The target is an AbrB/MazE/SpoVT family DNA-binding domain-containing protein from a Nitrososphaerota archaeon, and the sequence used here may be just one domain of it.

Target sequence: MTNEVLLETTVLSRGERTTVPQRVKELLKLRSTPGKLTKLLWTQEGDEIVVTRGTPQSSFMKTLLSSDGTAAVPKHVREALKLKWTPDKAERILWIQKGNKIIVARYTEVESHILA

The binder is an antibody Fv, numbered sequentially along each chain rather than by an antibody scheme.

Starting heavy and light chains: VH: QVQLQQSDAELVKPGASVKISCKASGYDFTDVDIHWVKQKPEQGLEWIGYIIMYDGFAKYNEKFKGKATLTADKSSSTAYMQLNSLTSEDSAVYFCKMGGFAYWGQGTTLTVSS VL: DIVMTQSQKFMSTSLGNRVSVTCKASQNIYNSLAWFQQKPGQSPKTLIYSADERFSGVPDRFTGSGSGTDFTLTINNVQSEDLAEYFCQQYYPSPLTFGGGTKLEIK

Modelled complex:
């Protein structure tokens, strides 16, 4: 708990995509290259959704980091976090550094009320 | 050698539609996004949008929603941009490019003339 | 929308000189900036990406610098083939936006 840092809050946008925060790209060393798009790996560790970079494993969900810094949020992640895109409401995603891991969580209504 | 080959110049009348192609060669483009850019003579460059070749997800500059439609055929490594309801303001050179900053196609000149 | 400003529309220099083309973003874009060179009648060619990384095949006399909102393209030892227009572009976030361009003349 004492080593958890909220990095940024992003929204789930049309196409079930979200912005990957610049600080997350720095921490995961995601580099822009002129070639193929960088892959983001998503996995579930207990109750936490972890985002990482590295060699894919069969249990990892993979999405592409587009040139504009957005990525699709995998269906399993959206189900686990109860994230749904609608034109009327933008569900929000918390990006949290926990030790050496980047985790994502759903922004709750209680936190929305406090942050307003 | 990476190349983006665009379709030939078009001369069309107002109200028509046109479809510009951008064929990638020398590389497997499944995991890329293709961007489209408009350039008018003596004017700046405007970003139209991109399409991700793998899944066909397209994102548009708000200014071009309804004007442009982006599609992709990943089996032929070809991206397409359709421009609808053409007016003289659509006369420009249109480029495709790979990613936000990489290789550029040679451009396709569109002339809309009554 | 992020406005990219190139305040110098025209620059003139002599062969062998050093020139600097500037570009300012209306808000922090980190290092998500590219520089392009466009010669008359040609498509743009990428010079620099990530603010300071040279694209493949670009001579090392082209250097990019800056971060955040203020960026510079420096051309050392200007050559005759450098006669062109130079554009900056940000690519994070959308919509992607371009600077207005700087035309380099060689006297």
């Amino acid at each position: 708990m004492t080593n958890e840092v909220l990095l940024e809050t992003t929204v789930l946008s049309r196409g079930e995509r979200t912005t990957v925060p610049q600080r997350v790209k720095e921490l995961l060393k995601l580099r822009s290259t002129p070639g193929k798009l960088t892959k983001l790996l998503w996995t579930q560790e207990g109750d936490e959704i972890v985002v990482t970079r590295g060699t894919p494993q069969s249990s990892f969900m993979k999405t592409l980091l587009s040139s504009d810094g957005t990525a699709a949020v995998p269906k399993h992640v959206r189900e686990a976090l109860k994230l749904k895109w609608t034109p009327d409401k933008a569900e929000r995603i918390l990006w949290i550094q926990k030790g050496n891991k980047i985790i994502v969580a759903r922004y709750t209504e209680v936190e929305s009320h406090i942050l307003a | 050698q990476v190349q983006l080959q665009q379709s030939d110049a078009e001369l069309v009348k107002p109200g028509a539609s046109v479809k510009i192609s951008c064929k990638a060669s020398g590389y497997d483009f499944t995991d890329v996004d293709i961007h489209w850019v408009k350039q008018k003579p003596e004017q700046g460059l405007e970003w139209i949008g991109y399409i991700i070749m793998y899944d066909g997800f397209a994102k548009y500059n708000e200014k071009f929603k309804g004007k442009a439609t982006l599609t992709a055929d990943k089996s032929s490594s070809t991206a397409y941009m359709q421009l609808n309801s053409l007016t003289s303001e659509d006369s420009a050179v249109y480029f495709c490019k790979m990613g936000g900053f990489a290789y550029w196609g040679q451009g396709t000149t569109l002339t809309v003339s009554s | 929308d992020i406005v990219m400003t190139q305040s110098q529309k025209f620059m003139s220099t002599s062969l062998g000189n050093r020139v600097s083309v500037t570009c300012k973003a209306s808000q922090n874009i980190y290092n998500s900036l590219a520089w392009f060179q466009q010669k008359p009648g040609q498509s743009p060619k990428t010079l620099i990406y990530s603010a300071d990384e040279r694209f493949s095949g670009v001579p090392d006399r082209f250097t990019g610098s800056g971060s955040g909102t203020d960026f510079t393209l420096t051309i050392n030892n200007v050559q005759s083939e450098d006669l062109a227009e130079y554009f900056c572009q940000q690519y994070y976030p959308s919509p992607l936006t371009f600077g207005g361009g700087t035309k380099l003349e060689i006297k």

The site centers on two target loops, S32 to L37 and S66 to G69, with strand residues such as R17 and L64 and the helical Q22 alongside. Every structure and binding outcome here is computed, and none has been checked by experiment. Each variant makes one substitution in the running best, which at first is the starting design.

## Heavy D28V

Heavy D28, in CDR-H1, forms a salt bridge with target K36. With valine in its place, the antibody is predicted to bind worse. The variant has no reliable pose to inspect, but valine cannot pair with a lysine's charge, which is the likely cost. Aspartate stays.

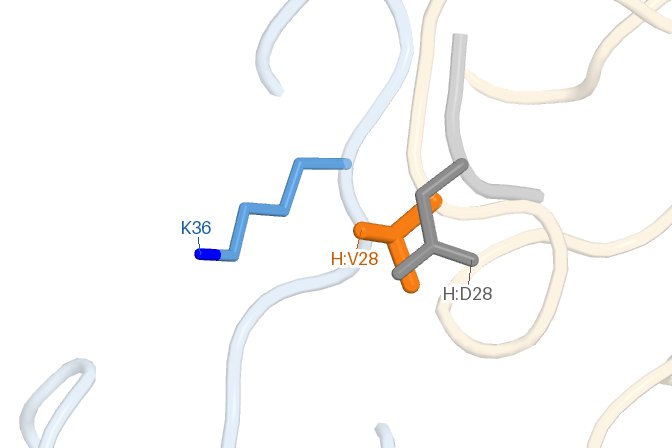
Heavy D28V beside target K36, with the old side chain in gray, the new one in orange and target residues in blue. Throughout, dashed lines are the polar contacts of just the one model drawn; only those that persist from model to model count as bonds in the text.

## Heavy D33W

Also in CDR-H1, heavy D33 lies against target L37 and hydrogen-bonds to both the backbone and side chain of target S67. Tryptophan is predicted to destabilize the complex severely, and no trustworthy pose emerges. A bulky indole probably cannot fit where a short carboxylate meets the loop, nor accept the same bonds.

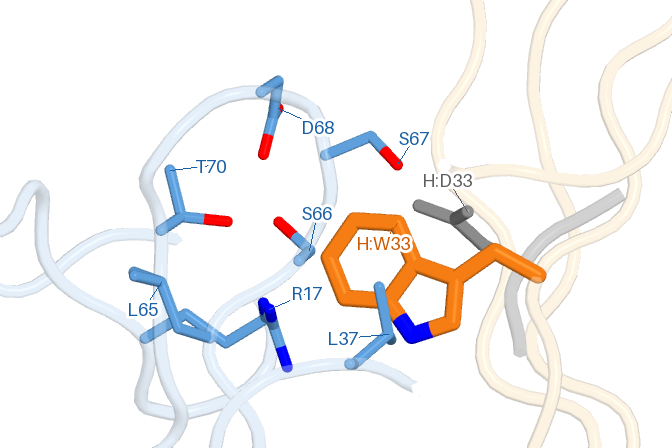
Heavy D33W laid onto the earlier design's pose, near target L37, S66, S67 and D68.

## Heavy F57Y

The ring of heavy F57, in CDR-H2, rests against target R17. Changing it to tyrosine leaves predicted binding about the same. The new ring keeps R17 and also touches target G15. The aromatic face seems to do the work, with the hydroxyl adding little, and phenylalanine is retained.

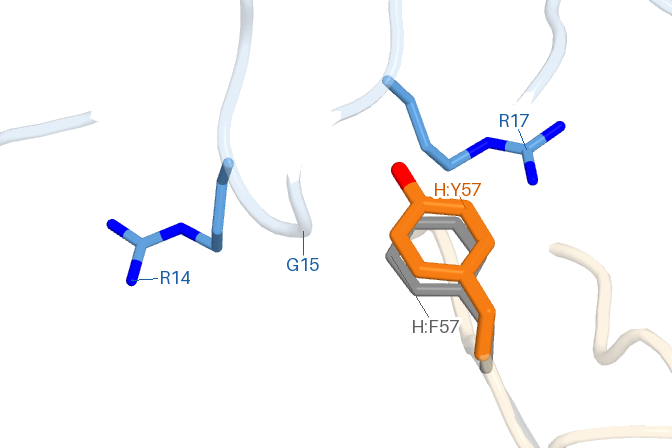
Heavy F57Y with target R14, G15 and R17.

## Light Y49F

Light Y49 is a framework residue that sits against target P34. Removing its hydroxyl makes no real difference to the predicted stability of the complex. Phenylalanine still meets P34, while elsewhere heavy D28 settles against target K36. Either ring apparently suits the proline, and the running best keeps tyrosine.

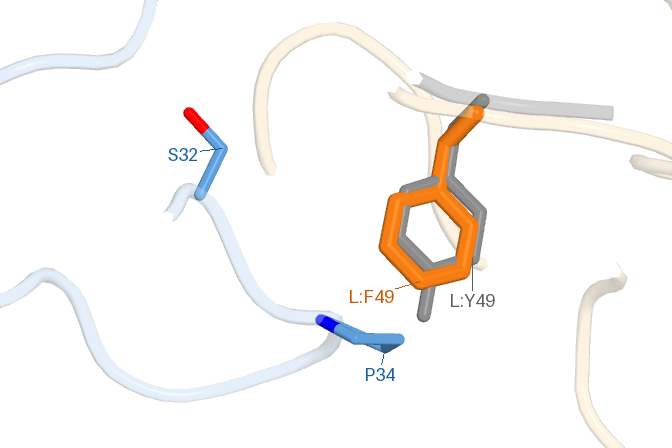
Light Y49F with target S32 and P34.

## Light F55P

Target P34 also contacts light F55, in CDR-L2. The proline variant is predicted to bind far worse and cannot be placed with confidence. Proline removes the aromatic surface and constrains the backbone, and either effect could be responsible.

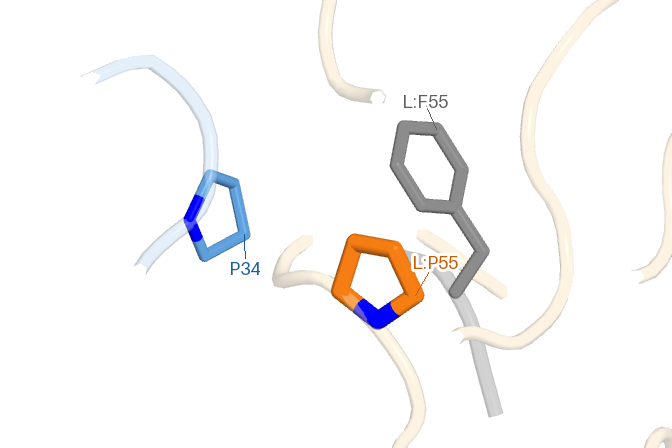
Light F55P next to target P34.

## Heavy F57Q

This variant puts glutamine where heavy F57 leans on target R17. Predicted binding is much worse, and the pose becomes uncertain. Since tyrosine is tolerated here, the position probably needs a flat aromatic ring, which can lie along an arginine in a way that a flexible amide does not match.

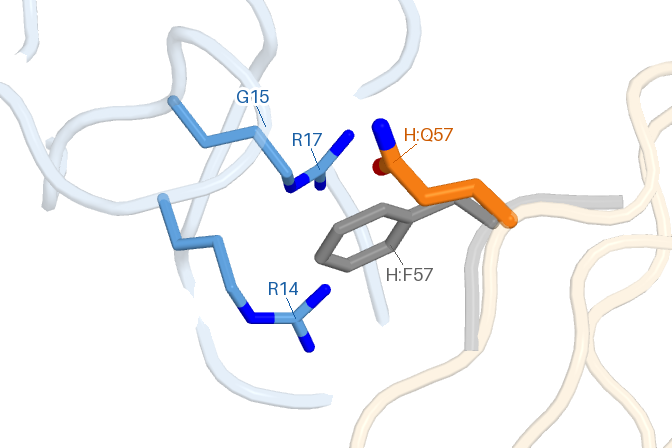
Heavy F57Q laid onto the earlier design's pose, beside target R14, G15 and R17.

## Heavy D31Q

Heavy D31, in CDR-H1, touches target K36 and L64, and its backbone hydrogen-bonds to that of target L37. Glutamine is predicted to destabilize the complex greatly, leaving no dependable pose. Losing a negative charge near target lysines is a plausible cause, though the extra length may also disturb the backbone pairing.

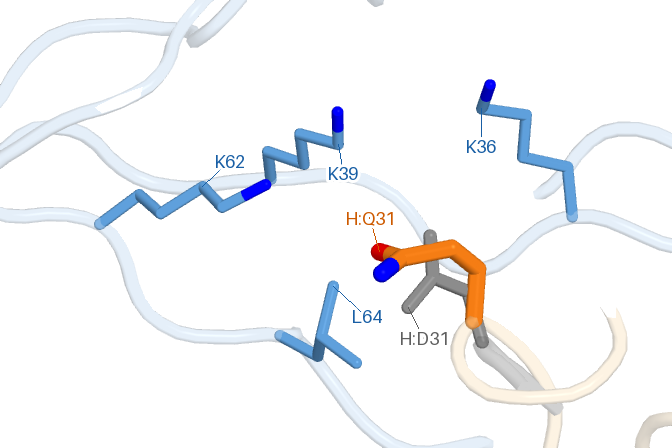
Heavy D31Q among target K36, K39, K62 and L64.

## Heavy G100A

In CDR-H3, heavy G100 makes a backbone hydrogen bond to target S67. The alanine variant is predicted to bind better and becomes the running best. The same bond persists and no contact is added, so the contacts do not explain the gain. Alanine may steady the loop by limiting its backbone freedom.

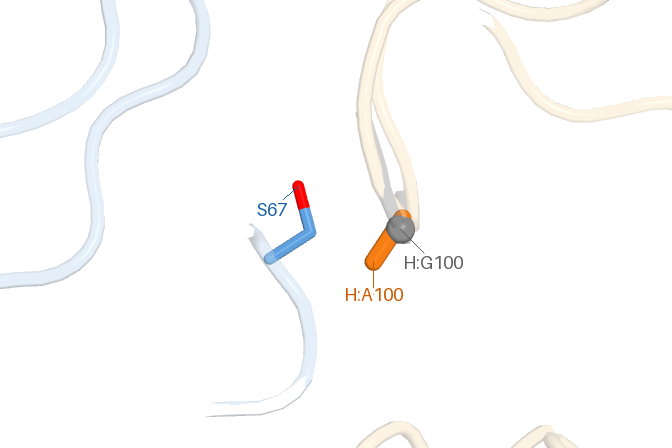
Heavy G100A beside target S67.

## Heavy Y54V

Heavy Y54, in CDR-H2, has no consistent contact with the target. Valine here is predicted to stabilize the complex, and it joins heavy A100 in the running best. The valine only grazes target L64, but heavy F57 now reaches target R14 and light Y92 hydrogen-bonds to the backbone of target V20. Removing a large, unengaged ring may let the antibody seat more closely.

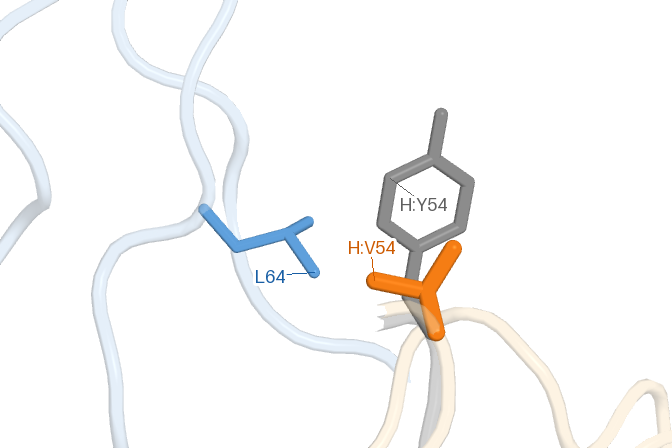
Heavy Y54V near target L64.

## Light S32W

Light S32, in CDR-L1, likewise makes no lasting contact. With tryptophan there, the antibody is predicted to bind better, and the substitution is carried forward. The indole hydrogen-bonds to target Q22 and lies against K25, apparently spanning a gap to the helix that serine cannot cross.

Nearby contacts shift as well. Target S32 gains hydrogen bonds from light S50 and Y91 and a contact with light Y49, while light Y92 lets go of target T19, V20 and G69. The benefit may come from this rearrangement as well as from the ring itself.

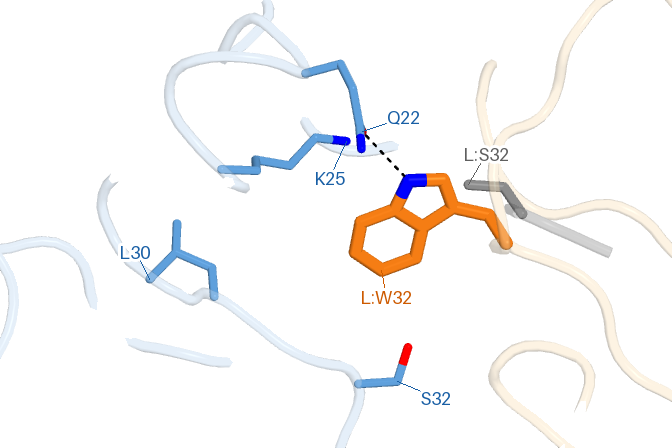
Light S32W with target Q22, K25, L30 and S32.

## Heavy I52V

Heavy I52, in CDR-H2, brushes target R17, L64 and S66. Shortening it to valine has little effect on predicted binding. Valine still skims L64 and S66 but no longer R17, and heavy Y50 loses its hydrogen bond to target S66. These contacts appear to contribute little, and isoleucine remains.

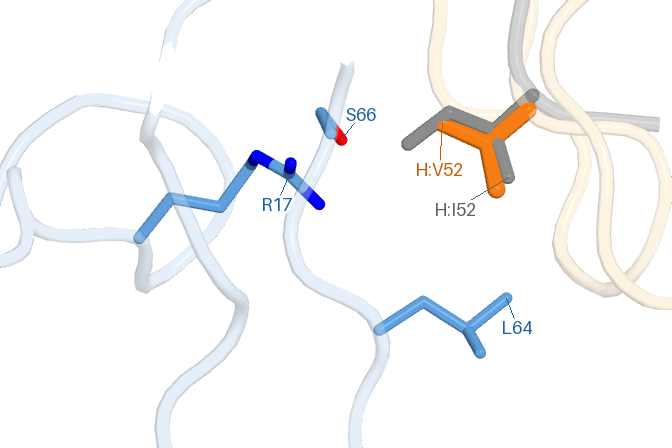
Heavy I52V with target R17, L64 and S66.

## Heavy Y27I

Heavy Y27, in CDR-H1, contacts target K36 in the starting design but has no stable contact in the running best. The isoleucine variant is predicted to bind about equally well and is not adopted. It makes only a glancing contact with K36, which suggests that this position is now peripheral.

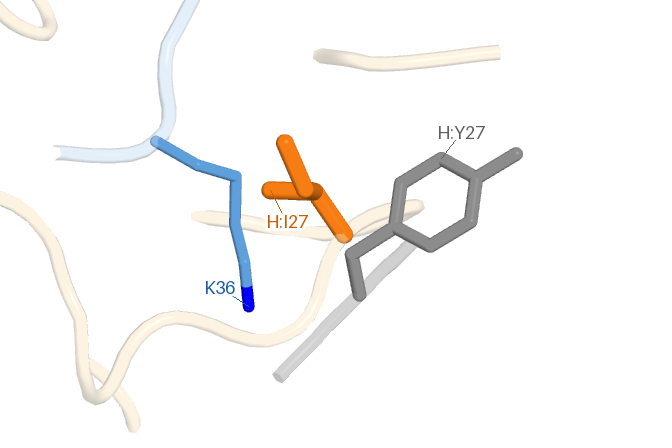
Heavy Y27I near target K36.

## Heavy D33Y

Heavy D33 still touches target L37 and hydrogen-bonds to target S67, and this time tyrosine replaces it. The variant is predicted to bind far worse, with no convincing pose. Tyrosine and tryptophan fare alike, so a ring's polar group seems no substitute for a compact carboxylate in this space.

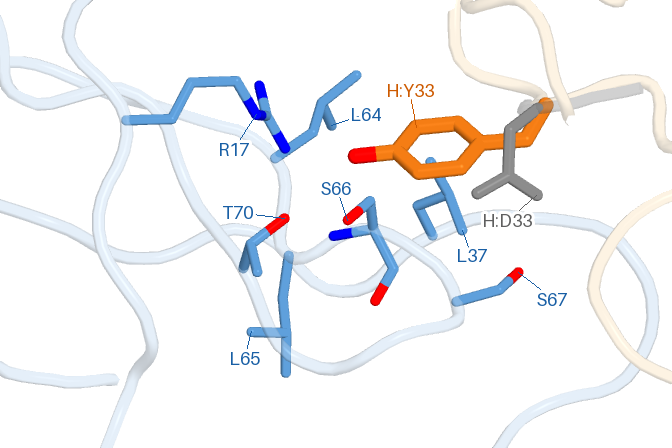
Heavy D33Y laid onto the earlier design's pose, near target L37, L64, S66 and S67.

## Light Y30L

Light Y30, in CDR-L1, rests against Q22 on the target helix. A leucine there is predicted to destabilize the complex sharply, and its placement cannot be trusted. So modest a contact does not fully explain the loss. The ring may suit the glutamine's flat amide, or help support the neighboring light W32.

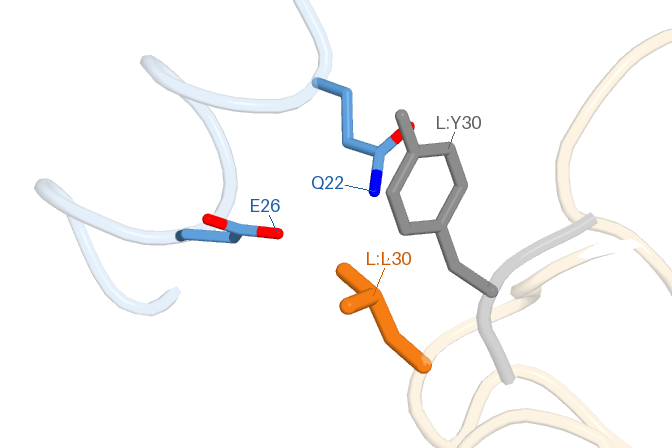
Light Y30L with target Q22 and E26.

## Light S50T

In CDR-L2, light S50 hydrogen-bonds to target S32. Threonine leaves the complex about as stable in the prediction. It only lightly touches target S32, and light Y49 loses its contact with that residue too. The bond therefore seems dispensable, although serine stays in the running best.

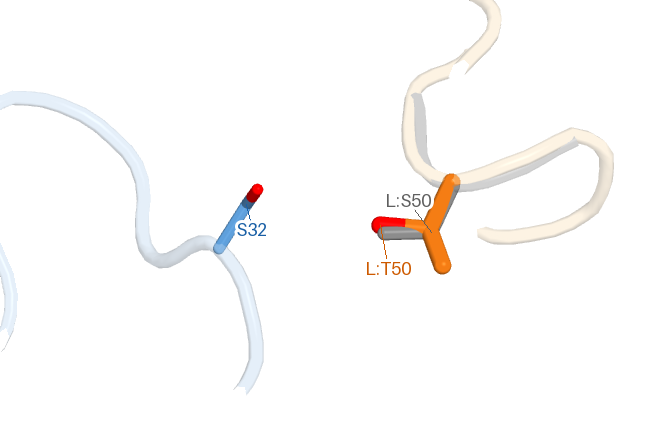
Light S50T beside target S32.

## Heavy K59N

Heavy K59, in CDR-H2, forms a salt bridge with target D68. Predicted binding is essentially unchanged with asparagine, which hydrogen-bonds to D68 instead. A neutral donor appears sufficient, perhaps because heavy Y50 and light S94 also engage that aspartate. Lysine is kept.

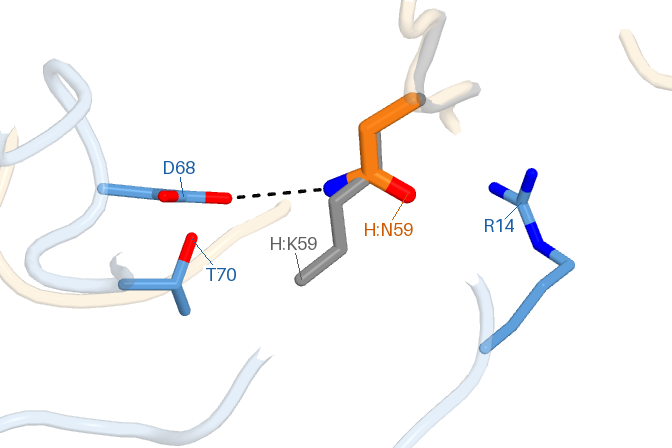
Heavy K59N with target R14, D68 and T70.

## Heavy A100S

Heavy A100 bonds to target S67 through its backbone, and serine adds a hydroxyl to its side chain. This variant is predicted to bind worse, so alanine stays. The backbone bond survives and heavy V32 gains a contact with target K36, which leaves the loss unexplained by contacts. With alanine ahead of both glycine and serine, a small nonpolar group may fit best, whereas a hydroxyl could shed water without finding a partner.

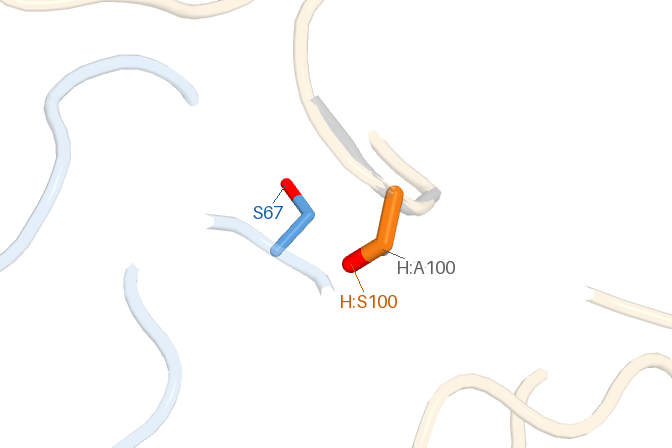
Heavy A100S beside target S67.

## The resulting design

The best design overall combines heavy G100A, heavy Y54V and light S32W. It is predicted to bind far better than the starting antibody, and its interface is modelled with confidence.

Final heavy and light chains: VH: QVQLQQSDAELVKPGASVKISCKASGYDFTDVDIHWVKQKPEQGLEWIGYIIMVDGFAKYNEKFKGKATLTADKSSSTAYMQLNSLTSEDSAVYFCKMGAFAYWGQGTTLTVSS VL: DIVMTQSQKFMSTSLGNRVSVTCKASQNIYNWLAWFQQKPGQSPKTLIYSADERFSGVPDRFTGSGSGTDFTLTINNVQSEDLAEYFCQQYYPSPLTFGGGTKLEIK

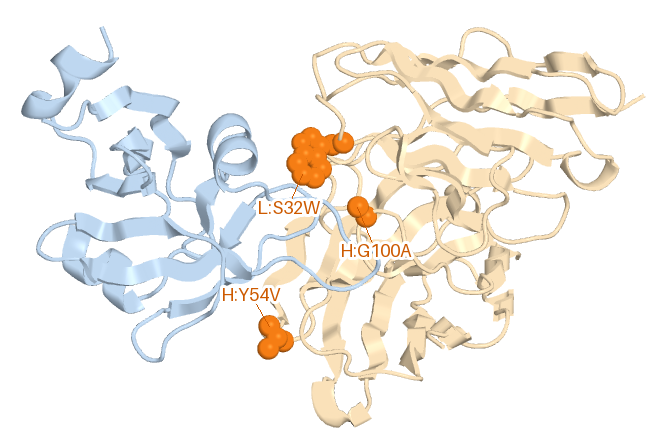
The whole final complex, with the target in pale blue, the binder in pale orange and the side chains that differ from the start as orange spheres.

## What this target wants from a binder

The predictions favor short acidic side chains in CDR-H1. In the final model, heavy D28 pairs with target K36, heavy D31 with target K39, and heavy D33 hydrogen-bonds to target S67. Around target D68 they accept a neutral donor at heavy 59 as readily as a positive charge.

They also favor aromatic rings at heavy 57 against target R17, at light 30 and 32 against the helix bearing target Q22 and K25, and at light 55 against target P34. Light 49 meets that proline comparably as tyrosine or phenylalanine. Heavy F101 also covers this loop and heavy Y50 bonds to target S66, D68 and T70, though neither is tested by substitution.

Smaller nonpolar residues are preferred at two places, alanine at heavy 100 and valine rather than tyrosine at heavy 54, while heavy 27, heavy 52 and light 50 tolerate the changes tried. The predictions argue against neutralizing heavy D28 or D31, putting a bulky ring at heavy 33, adding a hydroxyl at heavy 100, or giving up the rings at heavy 57, light 30 and light 55.